Target, a Peptidase C39-like domain-containing protein from Enterobacterales: MTKDSGIVASQQGDLDCLCGAYSLVNMMSYLFDGRIKRRPLMRTLLKEFSYEWSLDEWLTLGLDGHQMDYLIENVITTGYYAKHFPLIITHPFRQRKILTHRTIFREMEQFLGHQDNHFSRLILIGTQYHWSLVKSMDEQYLYFHDSGGQPRLRKSRYSLKPGHGHQLFTHCIYFIEREF

Starting antibody Fv, with each chain numbered sequentially from its own first residue: VH: EVQLQESGPSLVKPSQTLSLTCSVTGDSRSPASSSWIRKFPGNKLEYMGYIDDNEYVYYHPSLKSRISITRDTSKNQYYLQLNSVTTEDTATYYCARSTLRYWGQGTSVTVSS VL: DIVLTQSPATLSVTPGDSVSLSCRASQSVLSYLHWYQQKSHESPRLLIKYAKKRASGIPSRFSGSGSGTDFTLSINSVETEDFGMYFCQQSYGYPPTFGGGTKLEIK

In silico complex, binder last:
């Protein structure tokens, strides 16, 4: 059964291109019991992005993995947010030479099963369409804390290769834990 | 500050069931997750399992046929049962939070005829 | 299960010496490796979390390093209260597992 903190994710507007930024805002809100002020964080993310890329690029193309790393490194894991809302963020699959669909989801499930203090772990994943936060898993499904309102998706809907369904980019998988 | 205290028998005969209780104080709100760990003679530590705040359990594969972890939320207590014990189950038993940040003082259990 | 191998098994030192304790994992645990101290008849005490971060109240003479499979706990200028058992523990995945320990003893 999926645990829900009662914290409601911010809705995306009609532009899916903001899903990456909303994922970071929803991540912080989820892990810290809604103690994060959402709009100031969103403004900070937008401002930080604009130092390196044009905002029209973001609004039309969304975030790639490099841009997501940049926002995490310069807003989330440094400065004010790192001091007051400390997280551990790791990249479990970036330096792995051999990866299968089964291995990736097995390790994701192991990580999310290691919860402490209620709602302590999330996984951020990126596909060619969307950035999603995974809050729990079972044998068949990923369960999301998602700004687009999608509650779950079958593991079989993901592929490591381009083609049918959602292409899961292994370099765009982030294991996230509230620091204990 | 969170405090955990184990209680139960210090001597159990082979083939019997070991039953231990973990009492938790100083933790703000229930529900919460708790783990059981044991330390064998010779200082080997073994994670035994946990129960989470939705009563889902995890058991170490080597123990799953004979271990039970339960809880009583109203008493903020957690229970370990280990069936069919042998002398190899002689150990100090600890309860802890699932992060293993906070540990009880431990209770020594000897399995002997 | 992820196996953690600690070395050496025993380390005999004089107060004031600096020492390093090793923990090696059978597979990458990224930074999900923690260090504990356990003195005789006491419960384990968390020293270092996430490979490198000192837990609250831990003296600065304790430090941790490493990632992936190889980890080190360093004690700069050992004090008499530091003697006891040290073990590592991984929280990357279930079950959490522990190293066999290093006994730090007075020479």
């Amino acid at each position: 059964m999926t645990k829900d903190s009662g914290i409601v994710a911010s809705q995306q507007g009609d532009l899916d291109c903001l899903c990456g930024a909303y994922s970071l805002v929803n991540m912080m809100s989820y892990l810290f019991d809604g103690r994060i002020k959402r709009r100031p964080l969103m403004r900070t993310l937008l401002k930080e992005f604009s130092y390196e890329w044009s905002l029209d690029e973001w609004l039309t193309l969304g975030l790639d993995g490099h841009q997501m790393d940049y926002l995490i490194e310069n807003v989330i894991t440094t400065g004010y947010y790192a001091k007051h809302f400390p997280l551990i963020i790791t990249h479990p699959f970036r330096q792995r030479k051999i990866l299968t669909h089964r291995t990736i989801f097995r390790e994701m499930e192991q990580f999310l099963g290691h919860q402490d203090n209620h709602f302590s772990r999330l996984i951020l994943i990126g596909t060619q369409y969307h950035w999603s936060l995974v809050k729990s898993m079972d044998e068949q499904y990923l369960y999301f804390h998602d700004s687009g309102g999608q509650p779950r998706l079958r593991k079989s809907r993901y592929s490591l290769k381009p083609g049918h369904g959602h292409q899961l980019f292994t370099h765009c998988i982030y294991f996230i834990e509230r620091e204990f | 500050e969170v405090q955990l205290q184990e209680s139960g028998p210090s001597l159990v005969k082979p083939s019997q069931t070991l039953s231990l209780t973990c009492s938790v104080t100083g933790d703000s709100r229930s529900p919460a997750s708790s783990s059981w760990i044991r330390k064998f003679p010779g200082n080997k530590l073994e994670y035994m399992g946990y129960i989470d705040d939705n009563e889902y359990v995890y058991y170490h594969p080597s123990l799953k046929s004979r271990i039970s972890i339960t809880r009583d939320t109203s008493k903020n207590q957690y229970y370990l049962q280990l069936n069919s014990v042998t002398t190899e189950d002689t150990a100090t038993y600890y309860c802890a939070r699932s992060t293993l940040r906070y540990w009880g003082q431990g209770t020594s259990v000897t399995v002997s005829s | 299960d992820i196996v953690l191998t600690q070395s050496p098994a025993t380390l005999s030192v004089t107060p004031g010496d600096s020492v390093s304790l090793s923990c090696r994992a059978s597979q990458s645990v990224l930074s999900y490796l923690h260090w504990y101290q356990q003195k005789s008849h006491e419960s384990p005490r968390l020293l270092i979390k996430y490979a490198k971060k000192r837990a609250s109240g831990i003296p600065s003479r304790f430090s941790g390093s490493g990632s992936g499979t190889d980890f080190t706990l360093s004690i700069n200028s050992v004090e008499t209260e530091d003697f006891g058992m040290y073990f590592c523990q991984q929280s990357y995945g279930y079950p959490p597992t522990f190293g066999g320990g290093t006994k730090l003893e007075i020479k």

The structures and binding outcomes described here were all computed, the outcomes from predicted interface scores, and none has been measured.

The first swap is VL Y32F, in CDR-L1. The mutant is superior to the starting antibody by the predicted score, so it becomes the parent. In the starting design, VL Tyr32 packs against the target's Ile88, Thr90 and Phe111 and hydrogen-bonds to Thr90. Phe32 gives up that hydrogen bond but keeps all three packing contacts and adds one with target Glu177. Nearby, VL Gln27 gains a hydrogen bond to target Gln110, and VL Leu30 now packs on target Phe175. A likely reason for the gain is that a ring without a polar hydroxyl suits this largely nonpolar patch better.

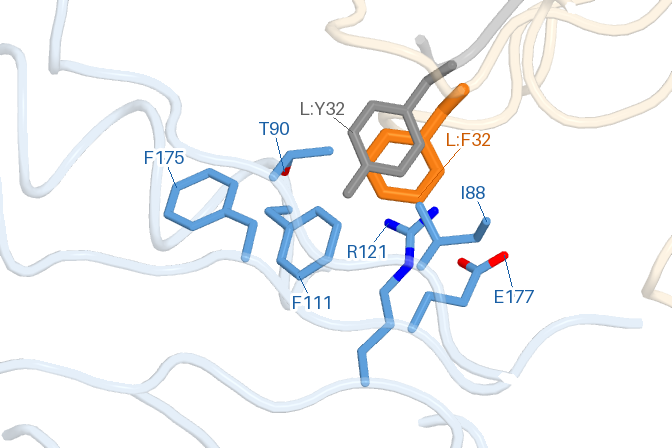
VL Y32F in close-up, with the old side chain in gray, the new one in orange and target residues Ile88, Thr90, Phe111, Arg121, Phe175 and Glu177 in blue. Each close-up shows one of several predicted models, with close polar atoms joined by dashes; the description keeps to bonds found in a majority of the models.

Next comes VL Y92F, in CDR-L3. Its predicted effect is neutral: the mutant scores about the same, and the parent stays. In the parent, the side chain of VL Tyr92 hydrogen-bonds to the backbone of target Glu107, while its ring packs on Gln110, Phe111 and Phe175. The residue's own backbone also hydrogen-bonds to target Arg121. Phe92 loses only the bond to Glu107. The aromatic packing and the backbone bond remain, which may be why the missing hydroxyl costs so little.

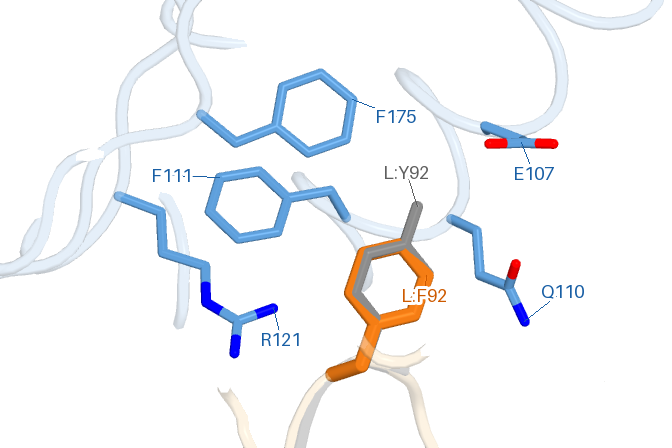
VL Y92F in close-up, with target residues Glu107, Gln110, Phe111, Arg121 and Phe175.

The following mutant carries VH D53R, in CDR-H2. It is computed to be unfavorable, and the parent is kept. VH Asp53 hydrogen-bonds to target Asn117, whereas Arg53 finds no steady partner on the target. The swap replaces a short, negatively charged side chain with a long, positively charged one, and the predicted loss probably reflects a polar contact given up with nothing in return.

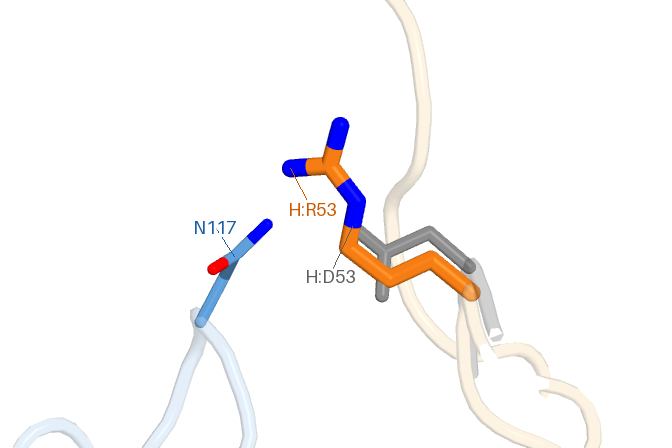
VH D53R in close-up, with target residue Asn117.

One position earlier in the same loop, the swap is VH D52H. This brings a large predicted loss, and the parent stands. VH Asp52 packs against target Asn117. His52 makes no steady contact, and the whole binder settles differently on the target. The bulkier ring, which also lacks aspartate's negative charge, may be poorly accommodated here. Because the pose moves, though, the damage cannot be traced to one lost contact.

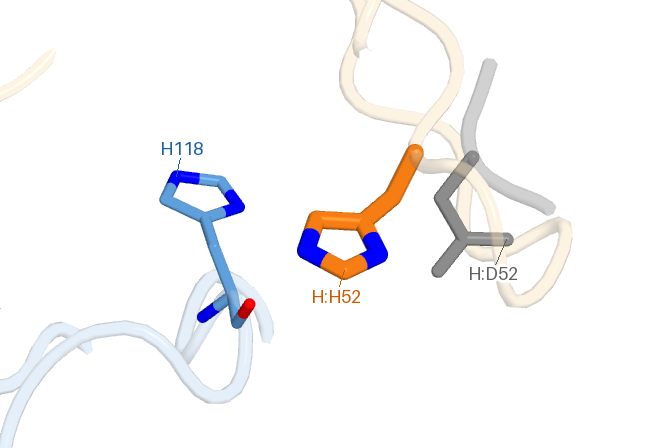
VH D52H in close-up, with the old binder laid onto the new pose and target residue His118 shown.

Four swaps now arrive together: VH S33I in CDR-H1, VH D52I in CDR-H2, VL F32I in CDR-L1 and VL G93S in CDR-L3. The mutant is far inferior by the predicted score, and the parent remains. Before the change, VH Ser33 lies lightly against target Asp116 and His118, VH Asp52 packs on Asn117, and VL Gly93 grazes Gln110. VL Phe32 has the most to lose, with packing on Ile88, Thr90, Phe111 and Glu177. The model offers no dependable arrangement for the mutant, so its new contacts cannot be read, and the loss cannot be divided among the four.

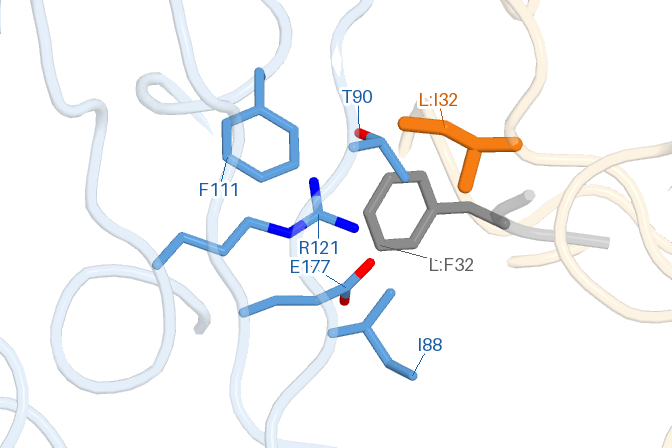
VL F32I in close-up, with target residues Ile88, Thr90, Phe111, Arg121 and Glu177.

Another group of four follows: VH S98T and VH T99V in CDR-H3, with VL L30S and VL H34F in CDR-L1. Here too the predicted effect is strongly negative, and the parent does not change. In the parent, VH Thr99 and VL His34 both pack on target Phe180, VH Ser98 only skims His118, and VL Leu30 packs on Thr90, Pro92 and Phe175. L30S puts a small polar side chain where a larger nonpolar one had been, which could weaken that packing. That is only a suspicion, since no trustworthy pose emerges and the swaps were not separated.

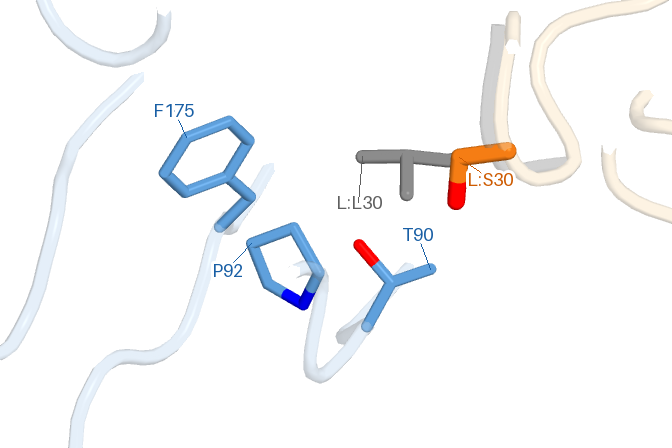
VL L30S in close-up, with target residues Thr90, Pro92 and Phe175.

The next mutant has a single swap in CDR-H2, VH Y50R. It is inferior by the predicted score, so the parent holds. VH Tyr50 touches target His114 and Gln115 only lightly, and Arg50 has no steady contact at all. The likeliest reading is that the long, charged side chain finds no partner here to repay the loss of even this modest contact.

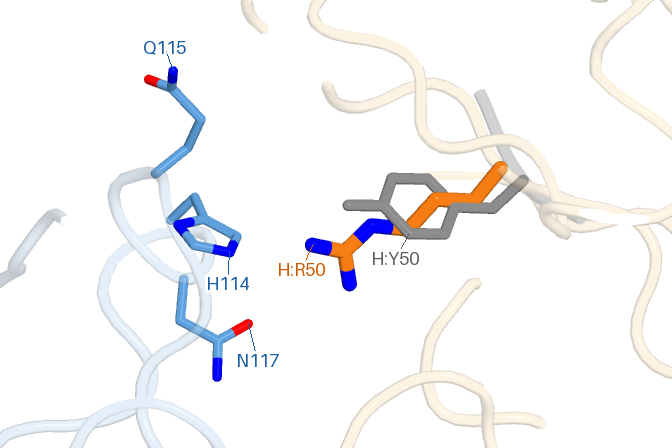
VH Y50R in close-up, with target residues His114, Gln115 and Asn117.

Attention returns to CDR-L1 with VL F32L. The swap is computed to be highly unfavorable, and the parent is retained. VL Phe32 packs on target Ile88, Thr90, Phe111 and Glu177, but the model gives no reliable placement for Leu32. Both side chains are nonpolar, so greasiness alone does not seem to be enough. The flat aromatic ring itself probably matters.

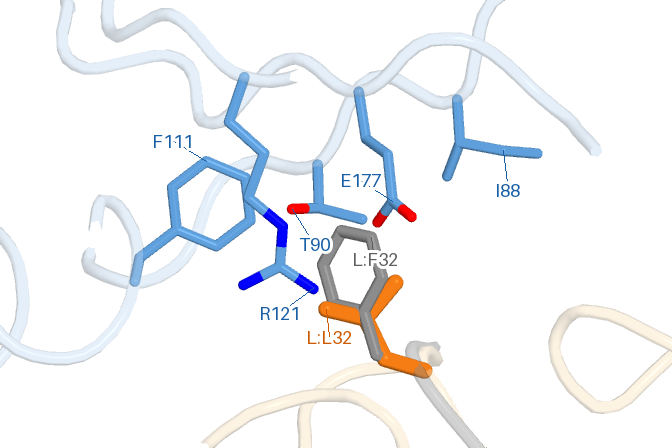
VL F32L in close-up, with target residues Ile88, Thr90, Phe111, Arg121 and Glu177.

Another mutant combines VH Y50N and VH E55G, both in CDR-H2, with VL S31R in CDR-L1 and VL Y92F in CDR-L3. It shows a predicted gain and becomes the new parent. VH Asn50 replaces tyrosine's light touches with a hydrogen bond to target Asp116. VL Arg31 packs on Thr90, where Ser31 had only brushed Ile88 and Thr90. VL Phe92 again loses the bond to the backbone of Glu107 while keeping its packing and its backbone bond to Arg121. VH residue 55 has no steady target contact before or after. Y92F was about neutral when tried alone, but the gain still belongs to the group, because the other three swaps were never separated.

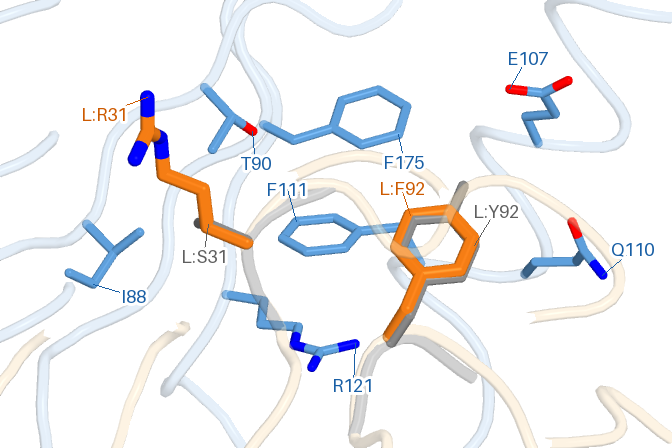
VL Y92F and VL S31R in close-up, with target residues Ile88, Thr90, Glu107, Gln110, Phe111, Arg121 and Phe175.

On this new parent, the next swap is VH T99V, in CDR-H3. Its predicted effect is positive, and the mutant takes over as parent. VH Thr99 packs on target Phe180; Val99 keeps that contact and also packs on Asp116. Elsewhere, VH Asp52 now packs on Asp116, and the backbone of VH Asp53 hydrogen-bonds to the backbone of the same target residue. Valine is close to threonine in size but lacks its hydroxyl, which may suit a place beside Phe180. The same swap sat in an earlier group with a large predicted loss, so that result cannot be pinned on it.

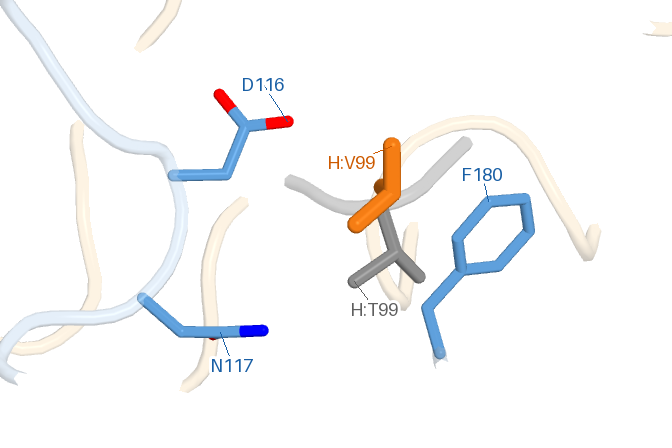
VH T99V in close-up, with target residues Asp116, Asn117 and Phe180.

VH position 50 is revisited with N50V. The mutant is inferior by the predicted score, and the parent stays. VH Asn50 hydrogen-bonds to target His114 and Asp116, while Val50 merely grazes Asp116. Contacts from VH Ser33 and VH Asp52 to this part of the target disappear as well. Valine cannot form side-chain hydrogen bonds, which plausibly explains the loss at this polar spot.

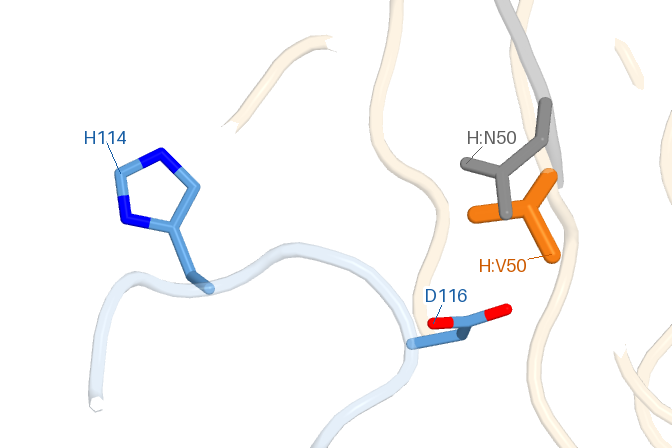
VH N50V in close-up, with target residues His114 and Asp116.

Still in CDR-H2, the swap is VH Y58L. A predicted loss follows, and the parent is unchanged. VH Tyr58 packs on target His114, whereas Leu58 packs on Gln115 instead. VH Asn50 also loses its hydrogen bonds to His114 and Asp116, and VH Ser33 its packing on Asp116. The tyrosine ring may therefore help hold its neighbors in place as well as making its own contact.

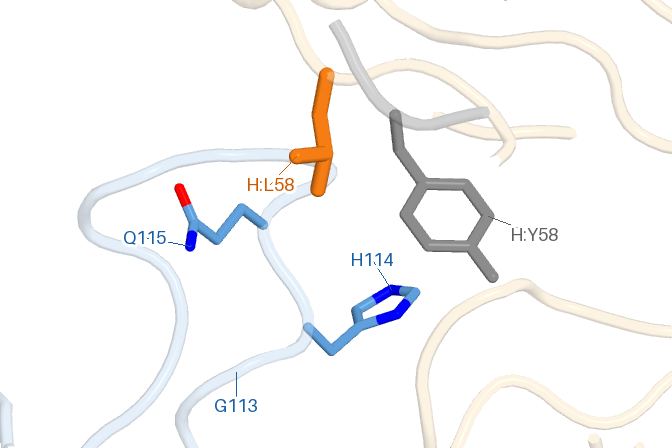
VH Y58L in close-up, with target residues Gly113, His114 and Gln115.

The next mutant joins VH S98T and VH R101G, in CDR-H3, to VL Y50R in CDR-L2 and VL F92R in CDR-L3. It is computed to be far worse than the parent, which is kept. In the parent, VH Arg101 packs on target Phe180 and hydrogen-bonds to its backbone. VL Tyr50 packs on Ile88, Glu177, Glu179 and Phe180, with hydrogen bonds to Glu177 and the backbone of Phe180. VL Phe92 packs on Gln110, Phe111 and Phe175, while VH Ser98 only brushes Phe180. Several substantial contacts are thus put at risk together, but with no dependable pose, the share owed to each swap is unknown.

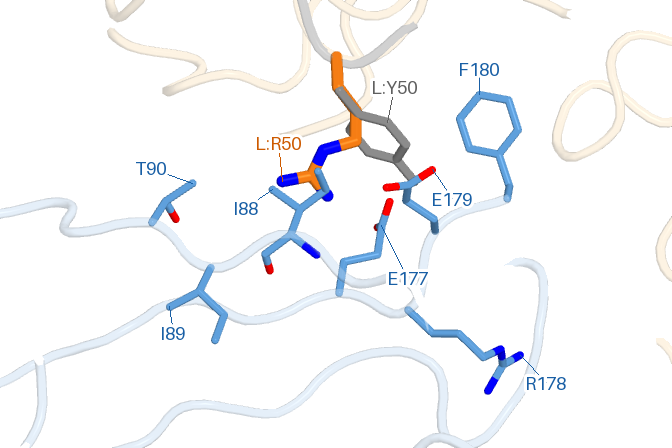
VL Y50R in close-up, with the mutant laid onto the earlier design's pose and target residues Ile88, Ile89, Thr90, Glu177, Arg178, Glu179 and Phe180 shown.

Four more swaps come as a set: VH S33H in CDR-H1, VL L30F and VL F32L in CDR-L1, and VL Y94H in CDR-L3. The predicted loss is large, and the parent remains. VL Phe30 keeps leucine's packing on target Thr90, Pro92 and Phe175, but VL Leu32 retains only Phe111 of phenylalanine's four partners. VH His33 loses the contact with Asp116. VL His94 trades packing on His114 and a hydrogen bond to Asp116 for a hydrogen bond to Asn117. F32L was strongly unfavorable alone in an earlier parent, so it may well contribute here, though the set does not prove it.

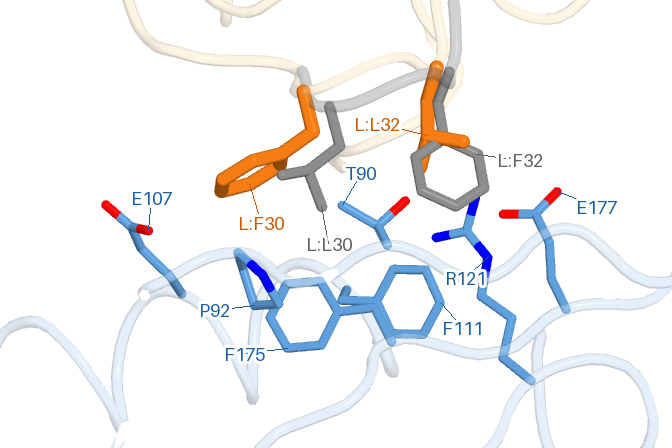
VL L30F and VL F32L in close-up, with target residues Thr90, Pro92, Glu107, Phe111, Arg121, Phe175 and Glu177.

VL position 31, in CDR-L1, is then changed by R31D. The mutant is inferior by the predicted score, and the parent stands. Both VL Arg31 and Asp31 pack on target Thr90, so the local contacts do not explain the result. Across the interface, VH Asp52 loses its packing on His114 and Asp116, and VH Asp53 its backbone bond to Asp116, while VH Ser33 and VH Tyr47 gain hydrogen bonds to Asp116. The swap reverses the side chain's charge, but how that leads to the loss remains unclear.

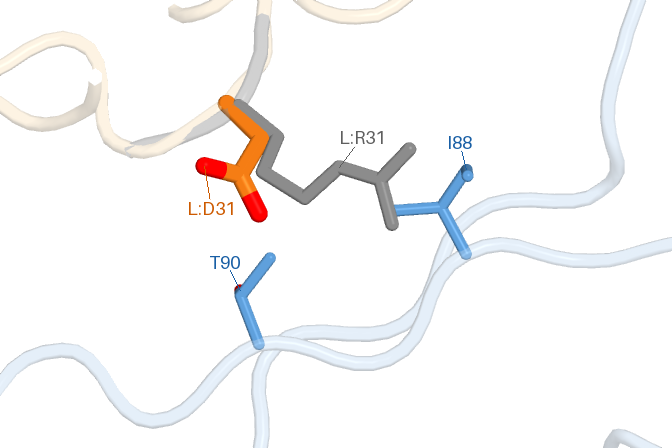
VL R31D in close-up, with target residues Ile88 and Thr90.

The best design overall is therefore the T99V mutant, which carries VH Y50N, E55G and T99V with VL S31R, Y32F and Y92F. It is far superior to the starting antibody by the predicted score.

Best design: VH: EVQLQESGPSLVKPSQTLSLTCSVTGDSRSPASSSWIRKFPGNKLEYMGNIDDNGYVYYHPSLKSRISITRDTSKNQYYLQLNSVTTEDTATYYCARSVLRYWGQGTSVTVSS VL: DIVLTQSPATLSVTPGDSVSLSCRASQSVLRFLHWYQQKSHESPRLLIKYAKKRASGIPSRFSGSGSGTDFTLSINSVETEDFGMYFCQQSFGYPPTFGGGTKLEIK

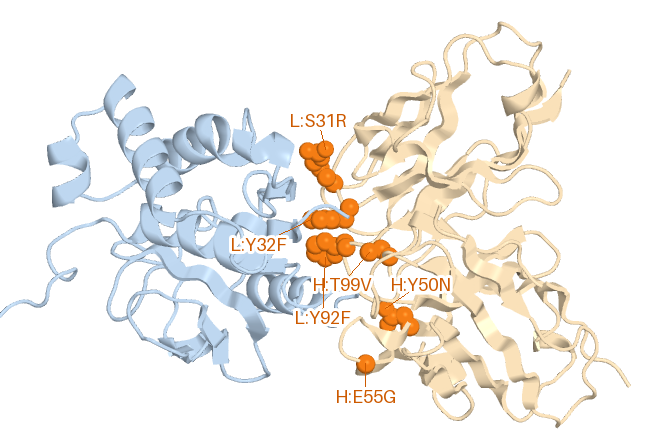
The whole complex of the best design, with the target in pale blue, the binder in pale orange and the side chains that differ from the start as orange spheres.

The predictions favor a binder that meets this target with two kinds of surface. VL supplies the aromatic one. Position 32 wants phenylalanine against Ile88, Thr90, Phe111 and Glu177: tyrosine scores lower, leucine much lower, and isoleucine appeared only in a failed group. Position 92 accepts phenylalanine or tyrosine about equally. VL Tyr50 combines packing with hydrogen bonds to Glu177 and the backbone of Phe180, and VL Lys49 and Lys53 form salt bridges with Glu179. These three look worth keeping, though the lysines were never varied and Tyr50 was changed only within a group.

VH supplies a more polar surface around His114, Asp116, Asn117 and His118. Position 50 favors a compact hydrogen-bonding side chain such as asparagine; valine was worse there, and arginine was worse than tyrosine in an earlier parent. Aspartates at 52 and 53 are favored over the histidine and arginine tried in their places, and Tyr58 over leucine. At position 99, beside Phe180, valine is preferred to threonine in the later parent. At VL position 31, arginine is favored over aspartate, while its advantage over serine was seen only in a group.

What to avoid, on these predictions, is losing the ring at VL 32, placing a long positive side chain at VH 50 or 53, or giving up the hydrogen bonds of VH Asn50 for a purely nonpolar side chain.